# Side-chain swaps in a minibinder against PTS sugar transporter subunit IIA

The target is PTS sugar transporter subunit IIA from Erysipelotrichaceae.

Target sequence: MFRSLLRLILWTKWFGKYIREAYMIRKDLIFTDCDLKSKDEVLNLCFDQLEKLNLINDREAFAEEIRKREETMPTAVGFGVAIPHGRCAAVSEAFIVFVRLKHGIVWDERQKDLPDMIFMIGVPESKEAGNLHLRILSQISRNLIHDDFREALRKADQEQAFELLNEIDQSIEGEE

Starting binder: MKTSKEVTEEIIEKHREDLEKMKDPEDAKELYKLNKLLYEAFIEDKDDLTDEEFEKLKKELESLLDQIEEKAKAEN

The two are predicted to dock like this:
């Protein structure tokens, strides 16, 4: 009897996490073994997957939002990281794509940065999104400052990267 | 759910602490770029702030950005 209730509680917690599989952190948005050589290749990998998963419903509109933000302020932020991001009506559900490259690449010629880790972030433009854009960027930046977090991501396989990045998603959940 | 006020206050507190510990101006340049992104997001996600809260926090973030930039230039 008590073990049956415990299984129901665990199933509910696990199912809750599964229902939140519209979560920003998903295994099919984590690419840990990429040998891409340019910013355009990285962006197109992300757009292809986002379109396939129906996380964006207007690839050209989202791509343009990313390009406009990059023009205004390049998103290679140091630490070997770039954070292309957009708040756009084309985004169906908020997401984070993680791409780790074998070698750092030129992200923006105005910068000397050569990121080998890319976090692409998209949030819907609706009022229901609230302050989600700020919360995601805040949690990513809190973690990126730590050397041990960055080094763990550089050594991680896809499963390990998912677990590390899921901690960020859980922090955002706790804020909800 | 944390409000934009609470998130922004945490950003300011955390990054002032990080700035105090920083000895290398290159680390400050990275922190500056990161805080520019956060400033942009703060501007976009201000709907749950009063006008007074927004202006106060905006000035605090701008002051933080100035302090980081000053440290980024200190060794050059």
């Amino acid at each position: 009897m008590f073990r049956s209730l415990l299984r129901l509680i665990l199933w509910t917690k696990w199912f809750g996490k599964y229902i939140r599989e519209a979560y920003m952190i998903r295994k099919d948005l984590i690419f840990t073994d990429c040998d891409l050589k340019s910013k355009d290749e990285v962006l197109n990998l992300c757009f292809d997957q986002l379109e396939k998963l129906n996380l964006i419903n207007d690839r050209e509109a989202f791509a343009e939002e990313i390009r406009k933000r990059e023009e205004t302020m390049p998103t290679a932020v140091g630490f070997g990281v770039a954070i292309p991001h957009g708040r756009c009506a084309a985004v169906s559900e908020a997401f984070i794509v993680f791409v780790r490259l074998k070698h750092g690449i030129v992200w923006d010629e105005r910068q000397k940065d050569l990121p080998d880790m890319i976090f692409m972030i998209g949030v819907p433009e609706s009022k229901e999104a609230g302050n989600l854009h700020l919360r995601i960027l805040s949690q990513i930046s809190r973690n990126l400052i730590h050397d041990d977090f960055r080094e763990a991501l550089r050594k991680a396989d896809q499963e390990q990267a998912f677990e590390l990045l899921n901690e960020i998603d859980q922090s955002i959940e706790g804020e909800e | 759910m944390k409000t934009s006020k609470e998130v922004t206050e945490e950003i300011i507190e955390k990054h002032r602490e990080d700035l105090e510990k920083m000895k290398d101006p290159e680390d400050a340049k990275e922190l500056y770029k990161l805080n520019k992104l956060l400033y942009e997001a703060f501007i976009e996600d201000k709907d749950d702030l009063t006008d007074e809260e927004f202006e106060k926090l905006k000035k605090e973030l701008e002051s933080l950005l100035d302090q980081i930039e000053e440290k980024a230039k200190a060794e050059n």

All structures and binding effects here are computed rather than measured, so they may be mistaken.

## Mutant 1: L38I

Leu38, in the binder's second helix, rests against target Leu137 and Ser138. Would L38I be a step backward?

Result: No, the prediction is more like standing still. Ile38 reaches the same two residues, probably because it is equally large and nonpolar. The starting binder remains the current lead, since only improvements are carried forward.

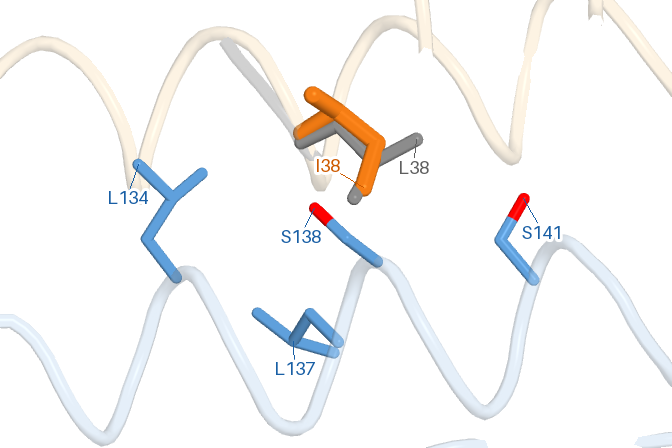
L38I beside target Leu134, Leu137, Ser138 and Ser141, with the old side chain gray, the new one orange and target residues blue. These views use one predicted model apiece and draw its polar contacts as dashes; the text follows the consensus of the predictions, so the two can differ.

## Mutant 2: I11V

Ile11, in the binder's first helix, leans on target Ser138. Is binding impaired by I11V?

Result: Yes, predicted binding is impaired. Val11 only grazes Ser138, suggesting that the shorter side chain leaves a gap.

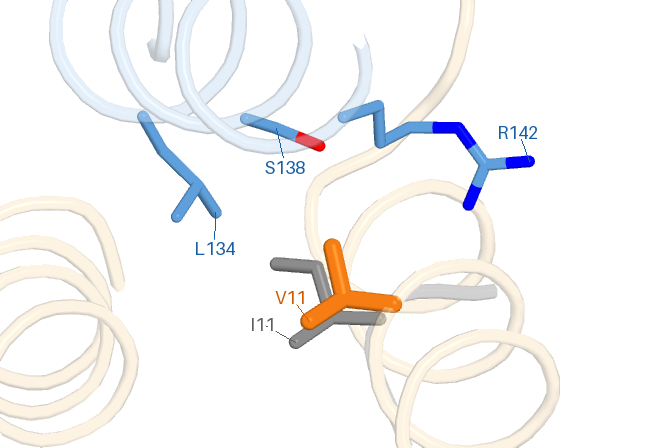
I11V with target Leu134, Ser138 and Arg142.

## Mutant 3: S4I

Binder Ser4, early in the first helix, hydrogen-bonds to target Asn131. Is S4I likely to make the binder stickier?

Result: No, it is predicted to be far less sticky. Ile4 still touches Asn131, but its side chain cannot hydrogen-bond. Both the missing hydroxyl and the added bulk may contribute.

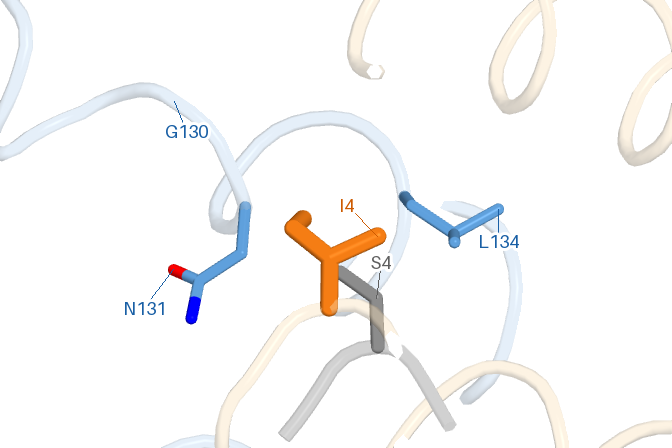
S4I with target Gly130, Asn131 and Leu134.

## Mutant 4: A41K

Binder Ala41, in the second helix, sits against target His133 and Leu134. Suppose A41K were present. Would this be a poorer binder?

Result: Yes, a much poorer one in the model. Lys41 adds contact with target Leu137 but lies near the target's positively charged Arg69. Repulsion and crowding are plausible causes.

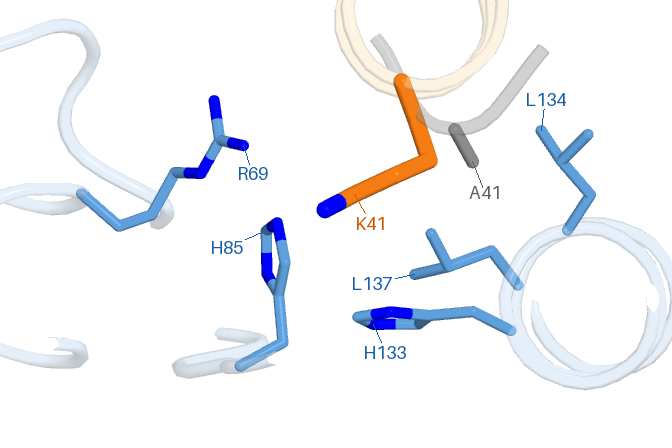
A41K among target Arg69, His85, His133, Leu134 and Leu137.

## Mutant 5: E26D

Binder Glu26, in the second helix, has no lasting contact with the target. True or false: relative to the current lead, E26D would favor binding.

Result: False; predicted binding is essentially unaffected. Asp26 keeps the charge and likewise finds no steady partner, which may be why its length matters little.

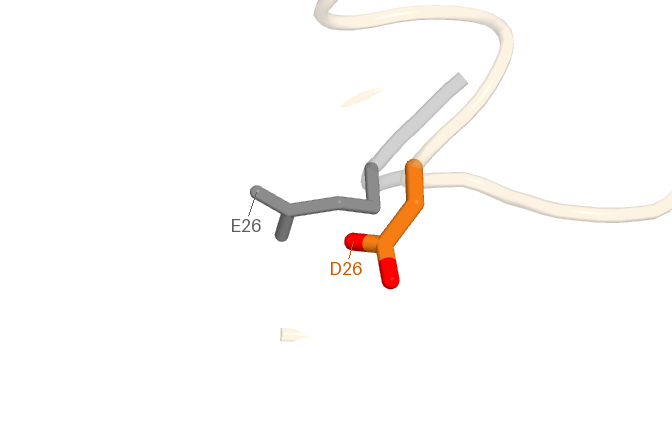
E26D, with no target residue near enough to draw.

## Mutant 6: D45A

Binder Asp45, in the second helix, forms a salt bridge with target Arg87. It also touches the target's Asn131 and Leu134 and hydrogen-bonds to its backbone at His133 and Leu134. Would D45A be a step backward?

Result: No, it is a predicted step forward, and this mutant becomes the current lead. Ala45 touches only target Gly130, while binder Asp48 gains a hydrogen bond to the backbone of target Asn131. Stripping water from a carboxylate is costly, and perhaps the bonds of Asp45 do not repay that cost.

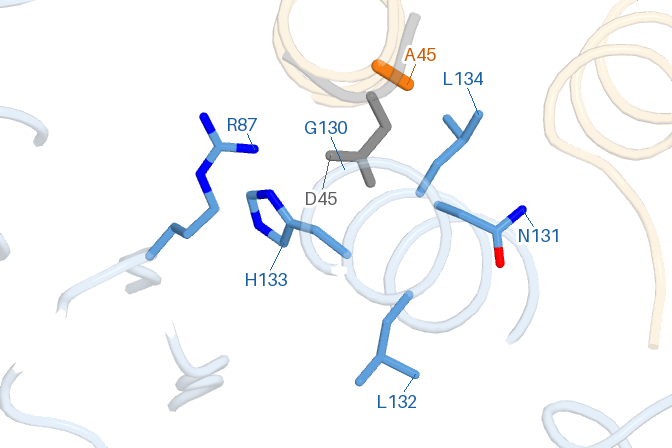
D45A with target Arg87 and the stretch from Gly130 to Leu134.

## Mutant 7: K2R

Lys2, in the binder's opening loop, hydrogen-bonds through its backbone to target Asn131. Is binding impaired by K2R?

Result: No, predicted binding is preserved. Arg2 keeps the bond and adds contact with target Glu175. A backbone interaction probably depends little on which basic side chain is attached.

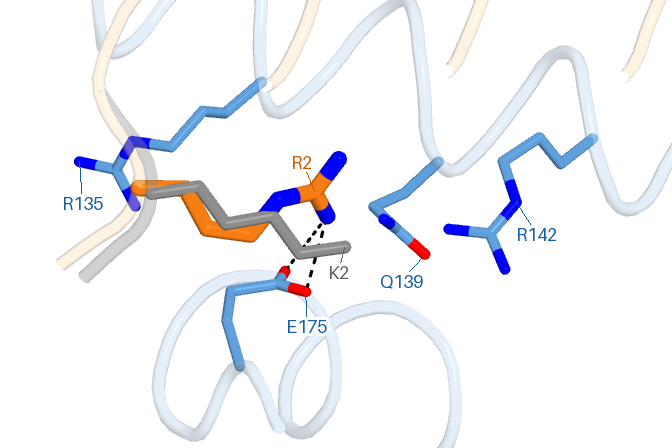
K2R with target Arg135, Gln139, Arg142 and Glu175.

## Mutant 8: F42Q

Binder Phe42, in the second helix, just brushes target Leu134. Is F42Q likely to make the binder stickier?

Result: No, the model makes it far less sticky. Gln42 meets Leu134 more fully, but binder Val7 loses that contact and binder Glu40 loses its salt bridge to target Arg69. The aromatic ring may support the binder's own helix packing, which these contacts cannot confirm.

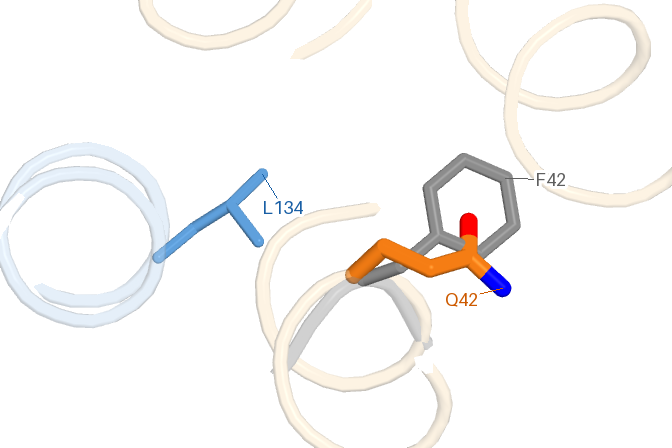
F42Q beside target Leu134.

## Mutant 9: L38A

Binder Leu38 lies against target Leu137 and Ser138. Suppose L38A were present. Would this be a poorer binder?

Result: Yes, it is predicted to be far poorer. Ala38 loses both contacts and only skims target Leu134. A methyl group seems too small to fill this space.

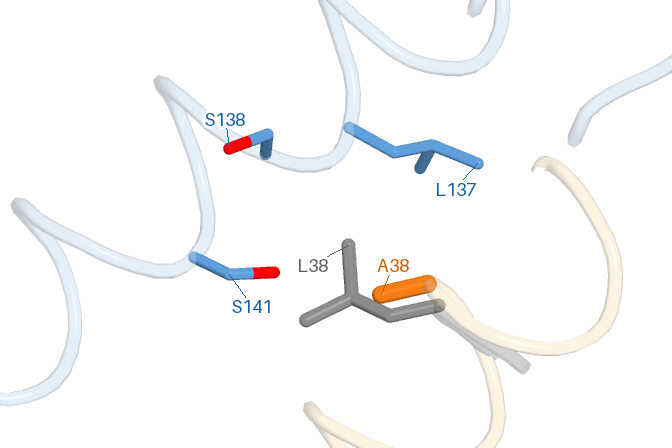
L38A with target Leu137, Ser138 and Ser141.

## Mutant 10: L37Y

Binder Leu37, in the second helix, nestles among target Met73, Val77, Ile83 and His85. True or false: relative to the current lead, L37Y would favor binding.

Result: False; computed binding is about the same. Tyr37 keeps those neighbors, adds target Thr75 and Leu137, and hydrogen-bonds to His85 and the Ile83 backbone. Binder Glu40, however, loses its bonds to target Arg69 and His85, possibly cancelling the gain.

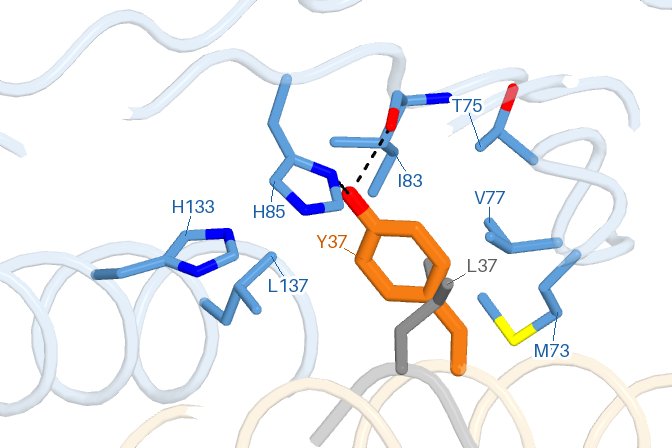
L37Y among target Met73, Thr75, Val77, Ile83, His85, His133 and Leu137.

## Mutant 11: T3Q

Thr3, in the binder's opening loop, makes glancing contact with target Asn131. Would T3Q be a step backward?

Result: No, predicted binding hardly moves. Gln3 also only grazes Asn131, so the extra length apparently offers little.

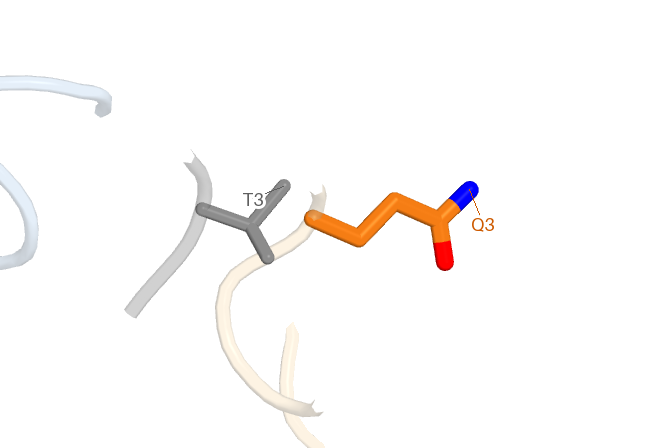
T3Q, with the old binder laid onto the new pose and no target residue near enough to draw.

## Mutant 12: E40L

Binder Glu40, in the second helix, meets the target through a salt bridge to Arg69, a hydrogen bond to His85 and contact with Met73. Is binding impaired by E40L?

Result: Yes, modelled binding is impaired. Leu40 retains only the Met73 contact, suggesting that the carboxylate's polar interactions are useful here.

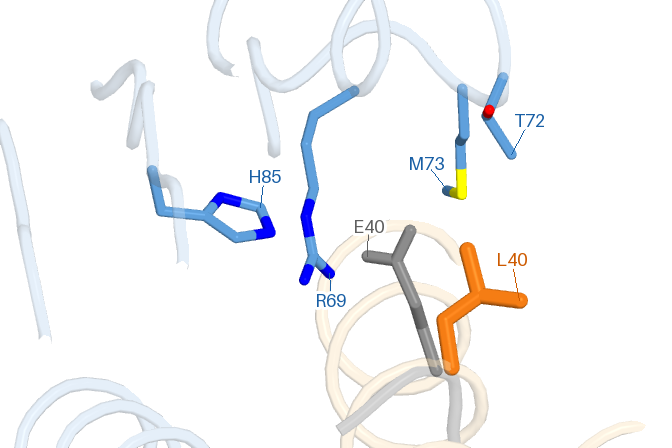
E40L with target Arg69, Thr72, Met73 and His85.

## Mutant 13: L37W

Binder Leu37 occupies the pocket lined by target Met73, Val77, Ile83 and His85. Is L37W likely to make the binder stickier?

Result: No, it is expected to be far less sticky. Trp37 loses Val77, reaches target Arg69 and Thr75, and hydrogen-bonds to the backbone of target Pro74. Binder Glu40 parts from Met73 and His85. Since tyrosine is tolerated, the larger indole probably fits poorly and displaces its neighbor.

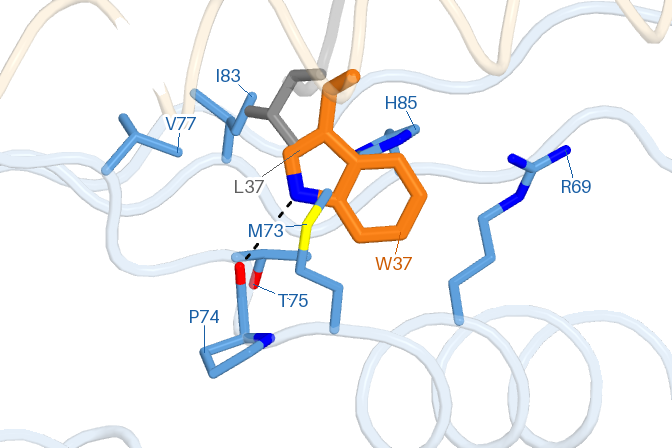
L37W among target Arg69, Met73, Pro74, Thr75, Val77, Ile83 and His85.

## Mutant 14: A45I

Binder Ala45 touches target Gly130. Suppose A45I were present. Would this be a poorer binder?

Result: No, it is predicted to be a better one, and it becomes the current lead. Ile45 keeps Gly130 and adds target Leu134, while binder His15 gains a hydrogen bond to target Ser138. This patch seems to prefer nonpolar side chains, with room for more than a methyl group.

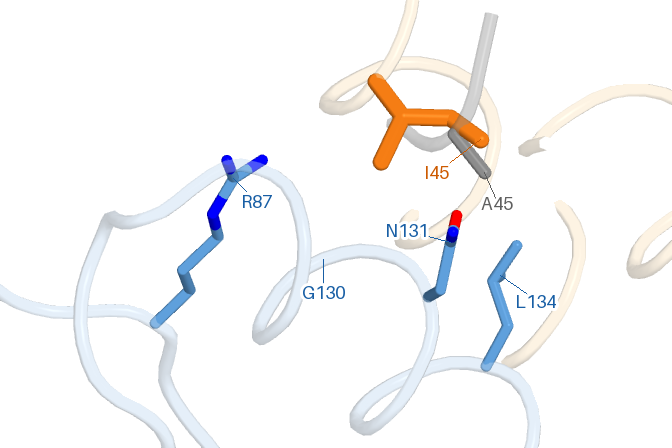
A45I with target Arg87, Gly130, Asn131 and Leu134.

## Mutant 15: D27I

Binder Asp27, in the second helix, lies near target Asp147, another negative charge. True or false: relative to the current lead, D27I would favor binding.

Result: False; predicted binding is roughly unchanged. Ile27 removes the charge pairing and meets target Phe79 and Ile145. The contacts do not clearly explain why no benefit follows.

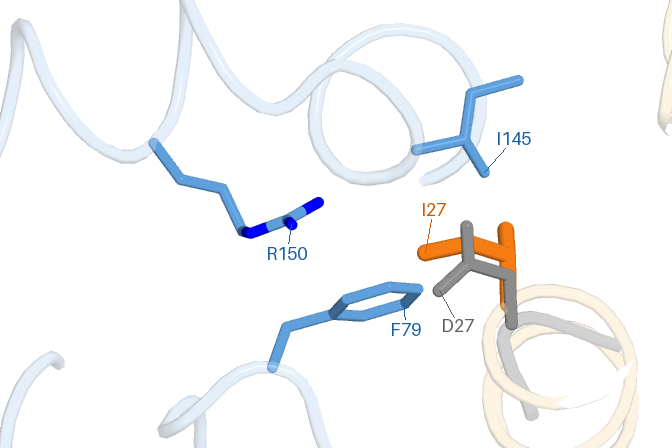
D27I with target Phe79, Ile145 and Arg150.

## Mutant 16: L38K

In the current lead, binder Leu38 rests on target Leu134. Would L38K be a step backward?

Result: Yes, predicted binding worsens. Lys38 reaches target Leu137, Ser138 and Ser141 instead. It has the length that alanine lacks, but partly burying its charge is probably costly.

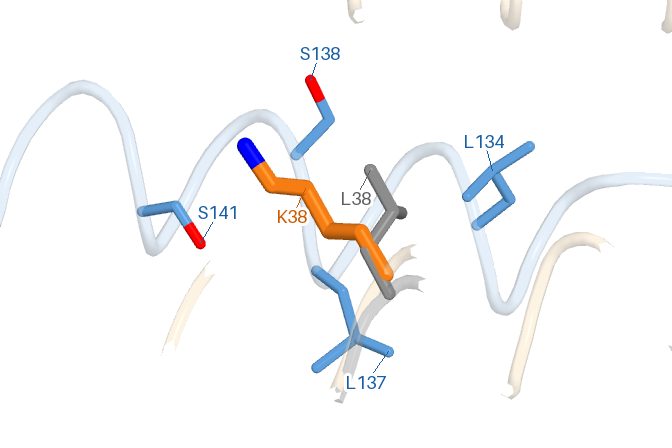
L38K with target Leu134, Leu137, Ser138 and Ser141.

## Mutant 17: S4E

Binder Ser4 still hydrogen-bonds to target Asn131. Is binding impaired by S4E?

Result: Yes, it is impaired in the prediction. Glu4 also bonds to Asn131, yet binder Ile45 loses contact with target Gly130 and Leu134. As with isoleucine at this position, a larger side chain may disturb the fit.

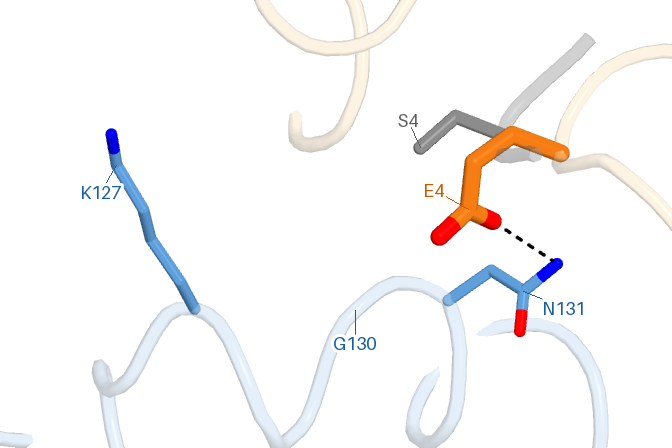
S4E with target Lys127, Gly130 and Asn131.

## The best design and what this target wants

Mutant 14 is the best overall. It differs from the start only by D45I, reached through alanine, and is predicted to bind far better.

Final binder: MKTSKEVTEEIIEKHREDLEKMKDPEDAKELYKLNKLLYEAFIEIKDDLTDEEFEKLKKELESLLDQIEEKAKAEN

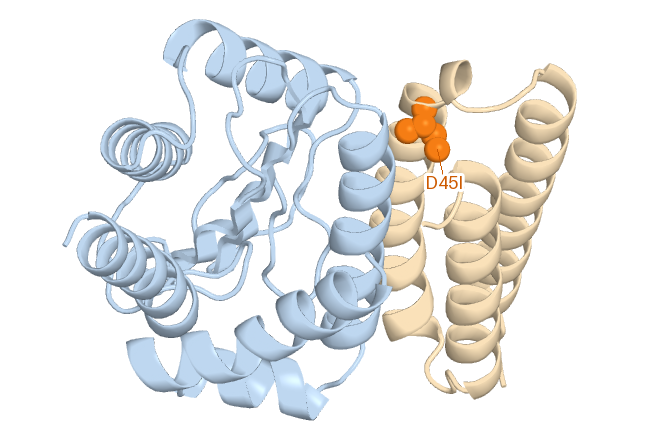
The whole final complex, with the target pale blue, the binder pale orange and the D45I side chain as orange spheres.

The predictions favor a nonpolar face on the binder's second helix. Position 45 does best with isoleucine against target Gly130 and Leu134. Position 38 suits leucine or isoleucine, and position 37 takes leucine or tyrosine in the pocket around target Met73, Val77 and His85. Binder Phe42 is worth keeping despite its light contact, as is Ile11 on the first helix.

Around that face, the models favor a small alanine at binder position 41, serine at 4 beside target Asn131, and glutamate over leucine at 40 near target Arg69. The swaps tried at binder positions 2, 3, 26 and 27 make little predicted difference.

The predictions disfavor charge at binder positions 38, 41 and 45, shorter side chains at 11 and 38, tryptophan at 37 and extra bulk at 4. Fit appears to matter more than a long list of contacts.